The target is RNA 2',3'-cyclic phosphodiesterase from Candidatus Bathyarchaeota archaeon.

Target sequence: MVRVFVSLDVENDDVSRRASEIQRRMVETKADLKLVDAKILHITLFFIGEIHESMVSRVCETLSRVEGQPVEIEIRGLGAFPTVSQPRVVFAKVGKGAAEVVERAKRVSEALFSIGFKASEEFSPHITLARVRSRLNIDKLVLFIKDNGDILIGETLTSRLRLKKSTLTPKGPVYETLWEKID

Starting minibinder: MSNKEELEKFKKNFPKEYKIFLKILEDVIKEFKGYKIKSEEEQKEVKEEMVDGVYERYIDGNLDVDGGFESLTKLRINFEISDKNEISVVID

Computed backbone of the complex, before any changes:
């Protein structure tokens, strides 16, 4: 069994550098954070979950039929799940280009539905930056997120649809690209 | 509100999400099944990564986080690892 998801990866050195800078400022709040490596930032389009290894080639073949074009996305603003006032996951938002990412996620969802994978009806593009592990200094983190709700992190071209394997380890998730398609 | 009361509130208000949550707990436990824990520090890190894994899998697989996920995050999720490396979850 392998745990897999479909992503658009953020592969842009300037975005990674600016995201790292924001993460450093986030750490200065003294909140209890686990940071996502800024070099592997991504937008999850569809979480497939656990599948047998024999299904991987069928998933890849199905994904190869999903049409898309390169999309310039604007990464701007911070948010949090479940809410900014109760942050458990801190993320960067997608501004311009978000509608195109949503359409791509819809097409991926429709294609994967045809081979038996059901996803949530709702999709909101986000790029996870940090996980919040306790309520330590949470009020300072909340203020930081609010103060940076419109901060420009960068712009990048998204041109690769990827199927990635996720392995949960004692040090966090480790990702491996199983398949990709260039738009 | 006690952890047990929060769990009953979650189950009552978000029954579909509750079933998803139970499946995620099972899957996260299976991921660490057979992993040999070498120290108390590693045990603590494993438990923290399991909780993070629950939240991430919930968000990844269920994008409606405004109600269900908020209720979920009010729970204290405690993973326990026995001397035989048996993993269980306690929400009390």

All structures here are computed, so every effect on binding is a prediction rather than a measurement.

The first candidate carries G61→P in the binder's helix 3 and is predicted to bind much more weakly than the starting design. The glycine only grazes the target's F47 and S120, and with proline the binder cannot be placed reliably. Proline restricts the backbone and lacks an amide hydrogen, so it may distort the end of this helix.

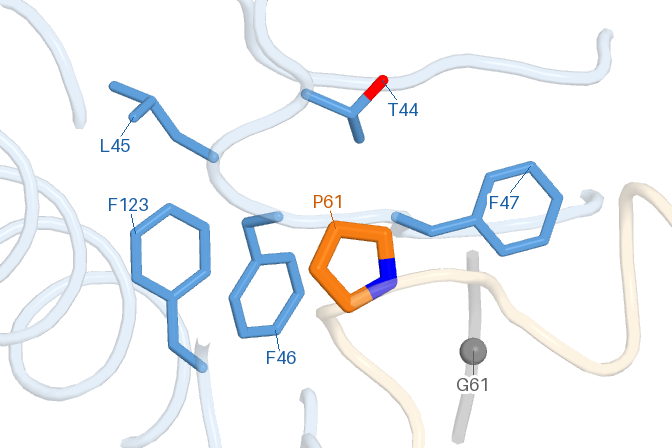
G61→P laid onto the earlier pose, with the old residue in gray, the new one in orange and target residues T44, L45, F46, F47 and F123 in blue. Each close-up shows one of several predicted models, with close polar atoms joined by dashes; only those that persist from model to model count as bonds in the text.

E49→R, also in helix 3, comes out far behind the starting design in the prediction. The glutamate forms salt bridges with the target's K34 and R133. Arginine still rests against target P170 and G172, but it gives up both bridges and brings a positive charge near K34, which probably explains why the binder shifts.

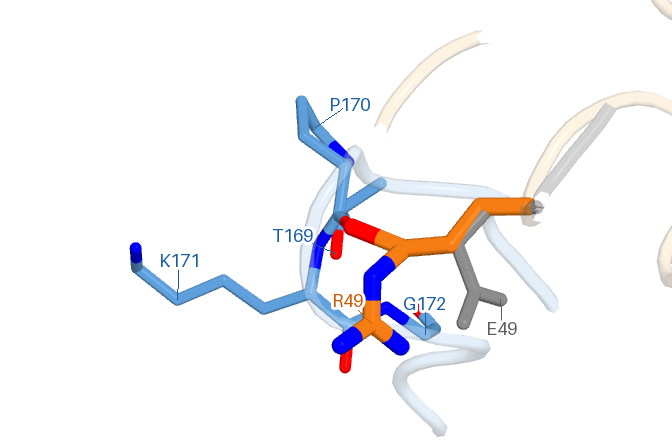
E49→R beside target residues T169 to G172, with the old binder laid onto the new pose.

With D66→E in helix 4, predicted binding is stronger. The aspartate has no consistent contact, while the longer glutamate just reaches the target's P82. Elsewhere, binder E45 gains a salt bridge to target K34 and contact with P170, and binder R57 settles against target F47. These indirect gains may matter more than the light touch itself. This candidate becomes the best design so far.

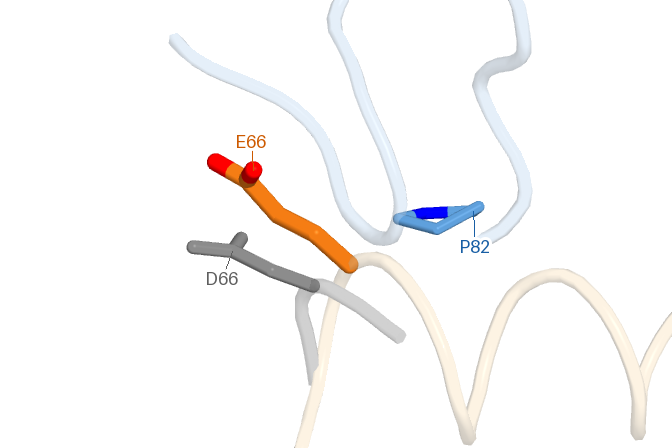
D66→E next to the target's P82.

E49→V, made on that design, is expected to give a weaker binder. Valine fits against the target's L168, P170 and G172 but cannot pair with K34 or R133, and the binder's E45 loses its bridges to the same two residues. The nonpolar contact apparently does not make up for the missing charge pairs.

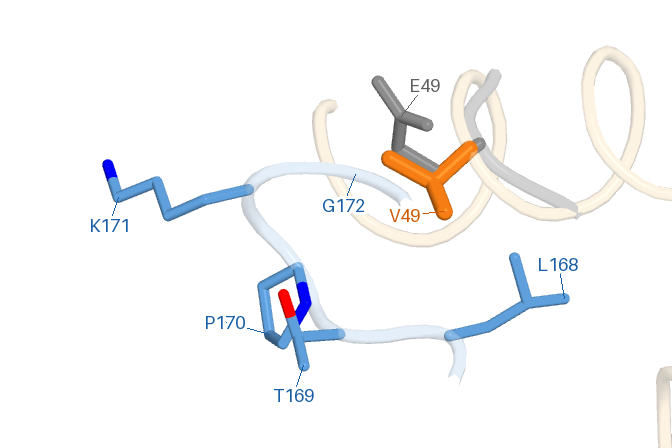
E49→V with target residues L168 to G172, the old binder overlaid on the new pose.

The candidate with E49→L is far inferior by the score to the best design so far. Leucine keeps none of the glutamate's contacts, the binder moves, and its E45 again loses the bridges to target K34 and R133. Taken together, arginine, valine and leucine suggest that this position needs its negative charge.

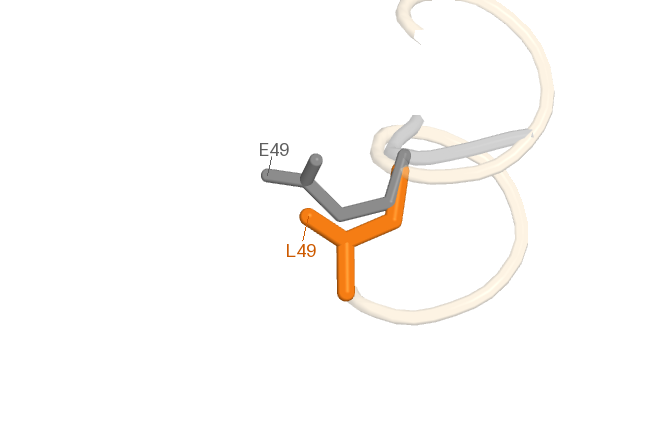
E49→L with the old binder laid onto the new pose and no target residue near enough to draw.

R57→E in helix 3 is predicted to bind more tightly. The arginine bridges to the target's E50 but also sits against the like charge of target R3. Glutamate turns that likely repulsion into a salt bridge and keeps the contact with target F47. The backbone of binder G53 also gains a hydrogen bond to R3, and binder V28 meets target L168, although binder E45 lets go of K34. The change is carried forward with D66→E.

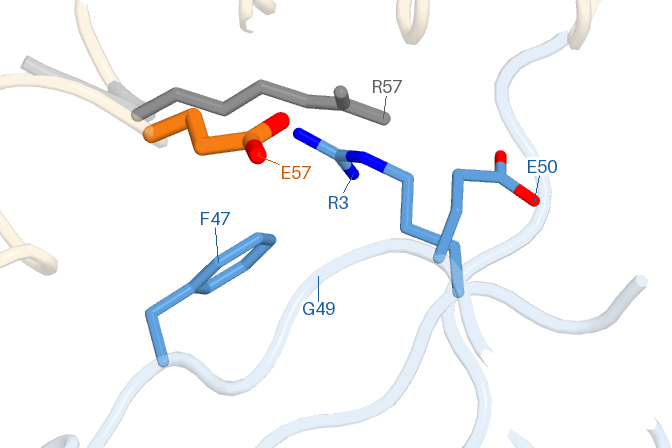
R57→E among the target's R3, F47, G49 and E50.

Y55→K, in the same helix, makes predicted binding much weaker. The tyrosine lies against the target's R88, whereas lysine contacts target R133 in a shifted pose. An aromatic ring can interact favorably with arginine's flat, charged group, and another positive side chain is probably a poor substitute.

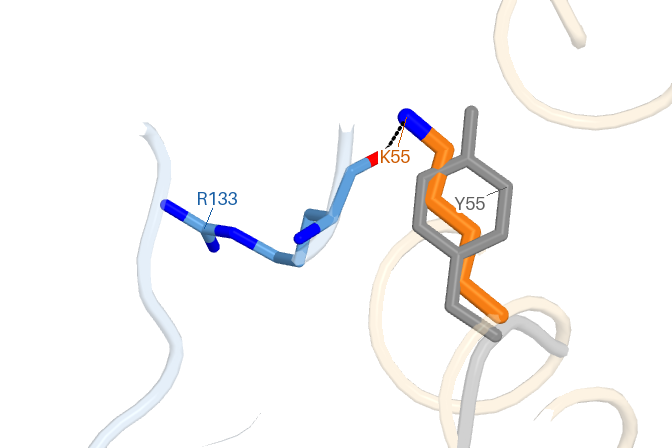
Y55→K and the target's R133, with the old binder superposed on the new pose.

In helix 4, F69→L falls far behind in the prediction. Phenylalanine nestles against the target's F81, P82 and R88, and the leucine candidate has no dependable placement. Leucine is also hydrophobic, so the size and flat shape of the ring seem to be what counts.

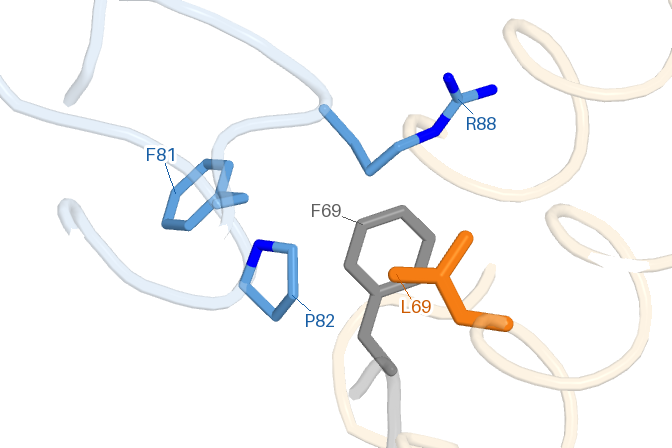
F69→L with the target's F81, P82 and R88.

The G61→K candidate comes out ahead in the prediction. Where glycine hardly reaches the target, lysine lies along target F47 and hydrogen-bonds to the backbone of F47 and I48. Its hydrocarbon stem suits an aromatic neighbor, and its amine can donate to backbone carbonyls. The earlier proline result therefore probably reflects backbone strain more than a lack of room. G61→K joins the best design so far.

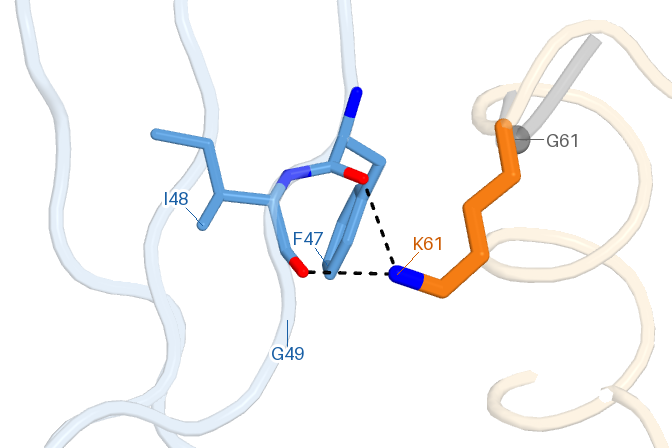
G61→K alongside target residues F47, I48 and G49.

V28→D in helix 2 is predicted to bind far more weakly. Valine makes a nonpolar contact with the target's L168. Aspartate trades it for a salt bridge to target R3 and lands near the negative E50, while binder E45 and E49 lose contact with target P170. The new bridge seems too little to offset the repulsion and lost packing.

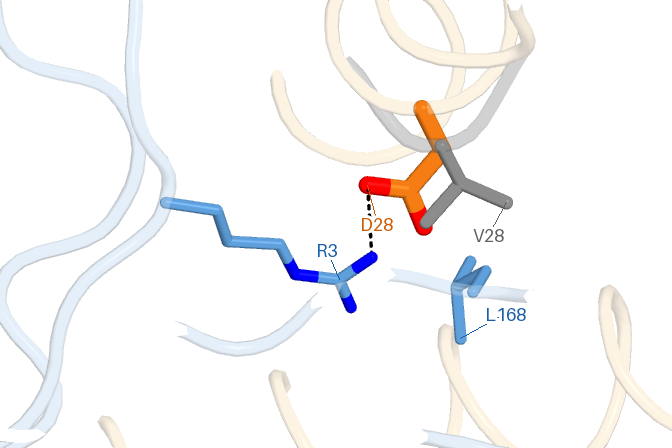
V28→D near the target's R3 and L168.

E31→S, also in helix 2, leaves predicted binding about the same. Serine replaces the like-charge approach to target E50 with a hydrogen bond and still touches target L168. It lacks the glutamate's contact with R3 and its hydrogen bond to the L168 backbone, so gains and losses may cancel. The binder keeps E31.

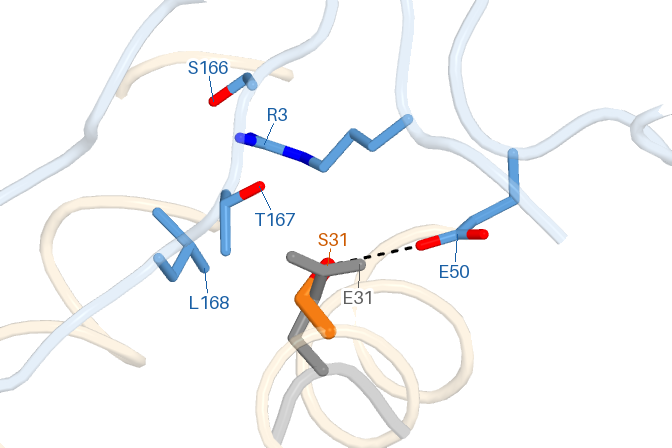
E31→S with target residues R3, E50 and S166 to L168.

With D27→P, the design is expected to be a much weaker binder. The aspartate sits against the target's similarly charged E50, and proline keeps the contact without the charge. However, the binder repositions, and its E42 and E45 leave target P170. A proline within helix 2 plausibly disrupts more than it relieves.

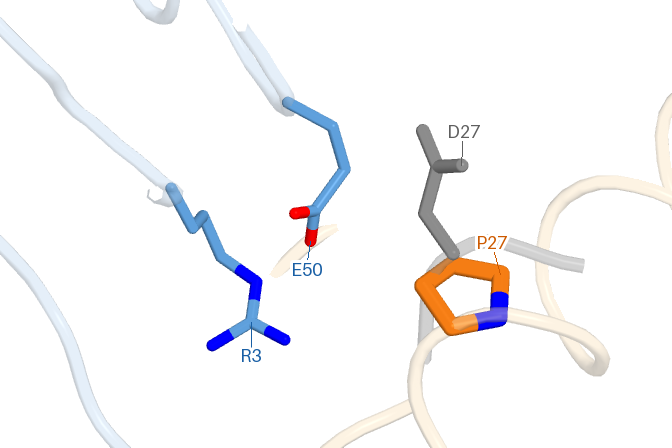
D27→P beside the target's R3 and E50.

Predicted binding is much weaker after E57→K. The salt bridge to target R3 gives way to adjacent positive charges, and the contact with target F47 disappears. Binder V28 also loses its packing against target L168, and binder E31 its hydrogen bond there. Both lysine and arginine trail glutamate, consistent with R3 favoring an acidic partner at this position.

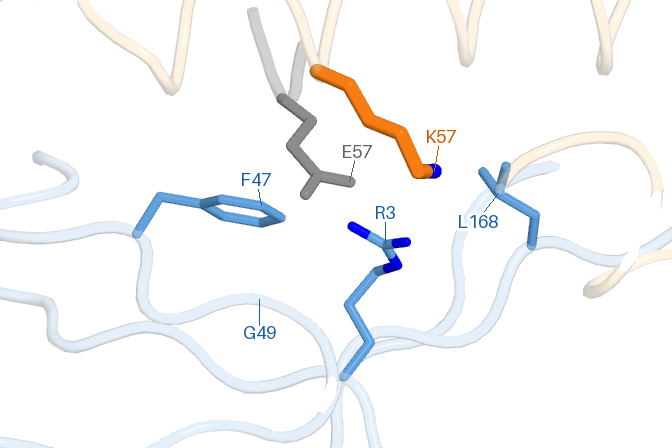
E57→K among target residues R3, F47, G49 and L168.

E42→F in helix 3 is far inferior by the score. The glutamate touches the target's P170, while the phenylalanine candidate yields no trustworthy pose. That contact alone does not explain so large an effect.

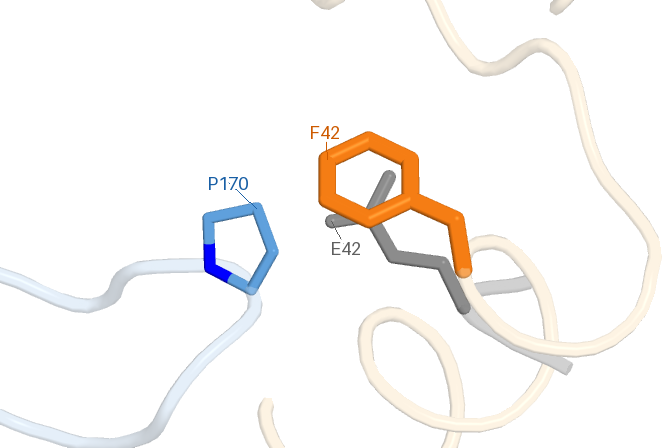
E42→F next to the target's P170.

Y55→R comes out far behind in the prediction. Arginine hydrogen-bonds to the backbone of target R133 but abandons the tyrosine's contact with target R88, and binder E49 loses its salt bridge to R133. As with lysine, a positive side chain appears to suit this arginine-rich patch less well than a ring.

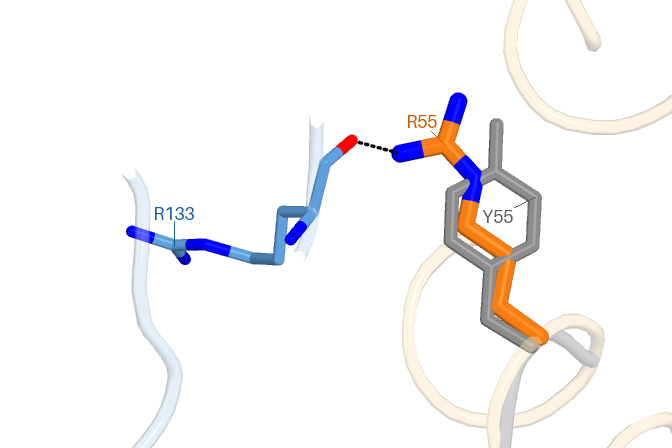
Y55→R by the target's R133, with the old binder laid onto the new pose.

The F69→Y candidate is predicted to bind more weakly. Tyrosine stays against the target's F81 and P82 but loses R88, and binder E70 loses its hydrogen bond to target Q86. The setback is smaller than with leucine, suggesting that the ring preserves part of the fit while the added hydroxyl disturbs it.

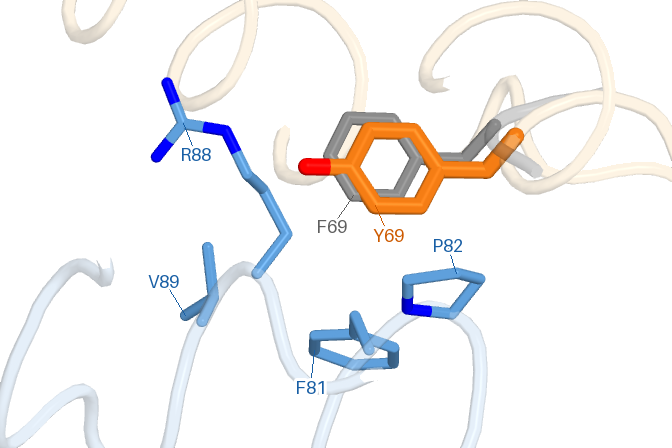
F69→Y with target residues F81, P82, R88 and V89.

The best design overall combines D66→E, R57→E and G61→K. It has a confidently modeled interface and is predicted to bind much more tightly than the starting design.

Final sequence: MSNKEELEKFKKNFPKEYKIFLKILEDVIKEFKGYKIKSEEEQKEVKEEMVDGVYEEYIDKNLDVEGGFESLTKLRINFEISDKNEISVVID

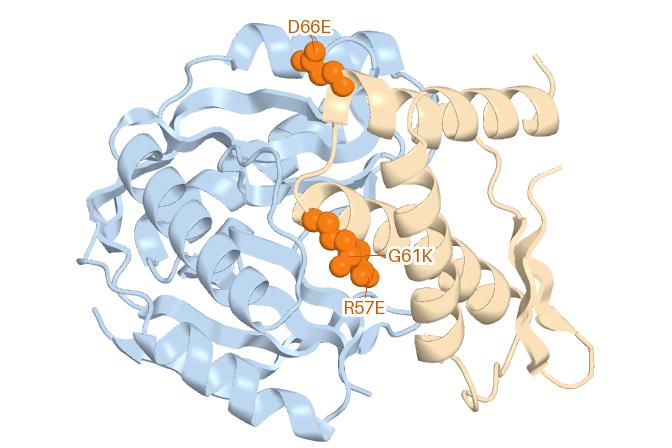
The whole final complex, with the target in pale blue, the binder in pale orange and the side chains from D66→E, R57→E and G61→K as orange spheres.

The predictions favor a binder whose helix 3 presents acidic side chains to the target's basic ones. Binder E49 pairs with target K34 and R133, and binder E57 with target R3. The binder's E48, D52 and E56 add bridges to the target's arginines, though they are not varied here. Lysine at binder position 61 is favored for reaching target F47 and the nearby backbone, and glutamate is preferred to aspartate at 66, perhaps indirectly.

Around these charges, the predictions favor well-fitted packing: binder F69 against target F81, P82 and R88, binder Y55 against R88, and binder V28 against target L168. Position 31 accepts serine as well as glutamate, while position 42 prefers glutamate to phenylalanine. The changes to avoid in the binder are positive charge at 49, 55 or 57, nonpolar replacements at 49, aspartate at 28, leucine or tyrosine at 69, and proline at the helical positions 27 and 61.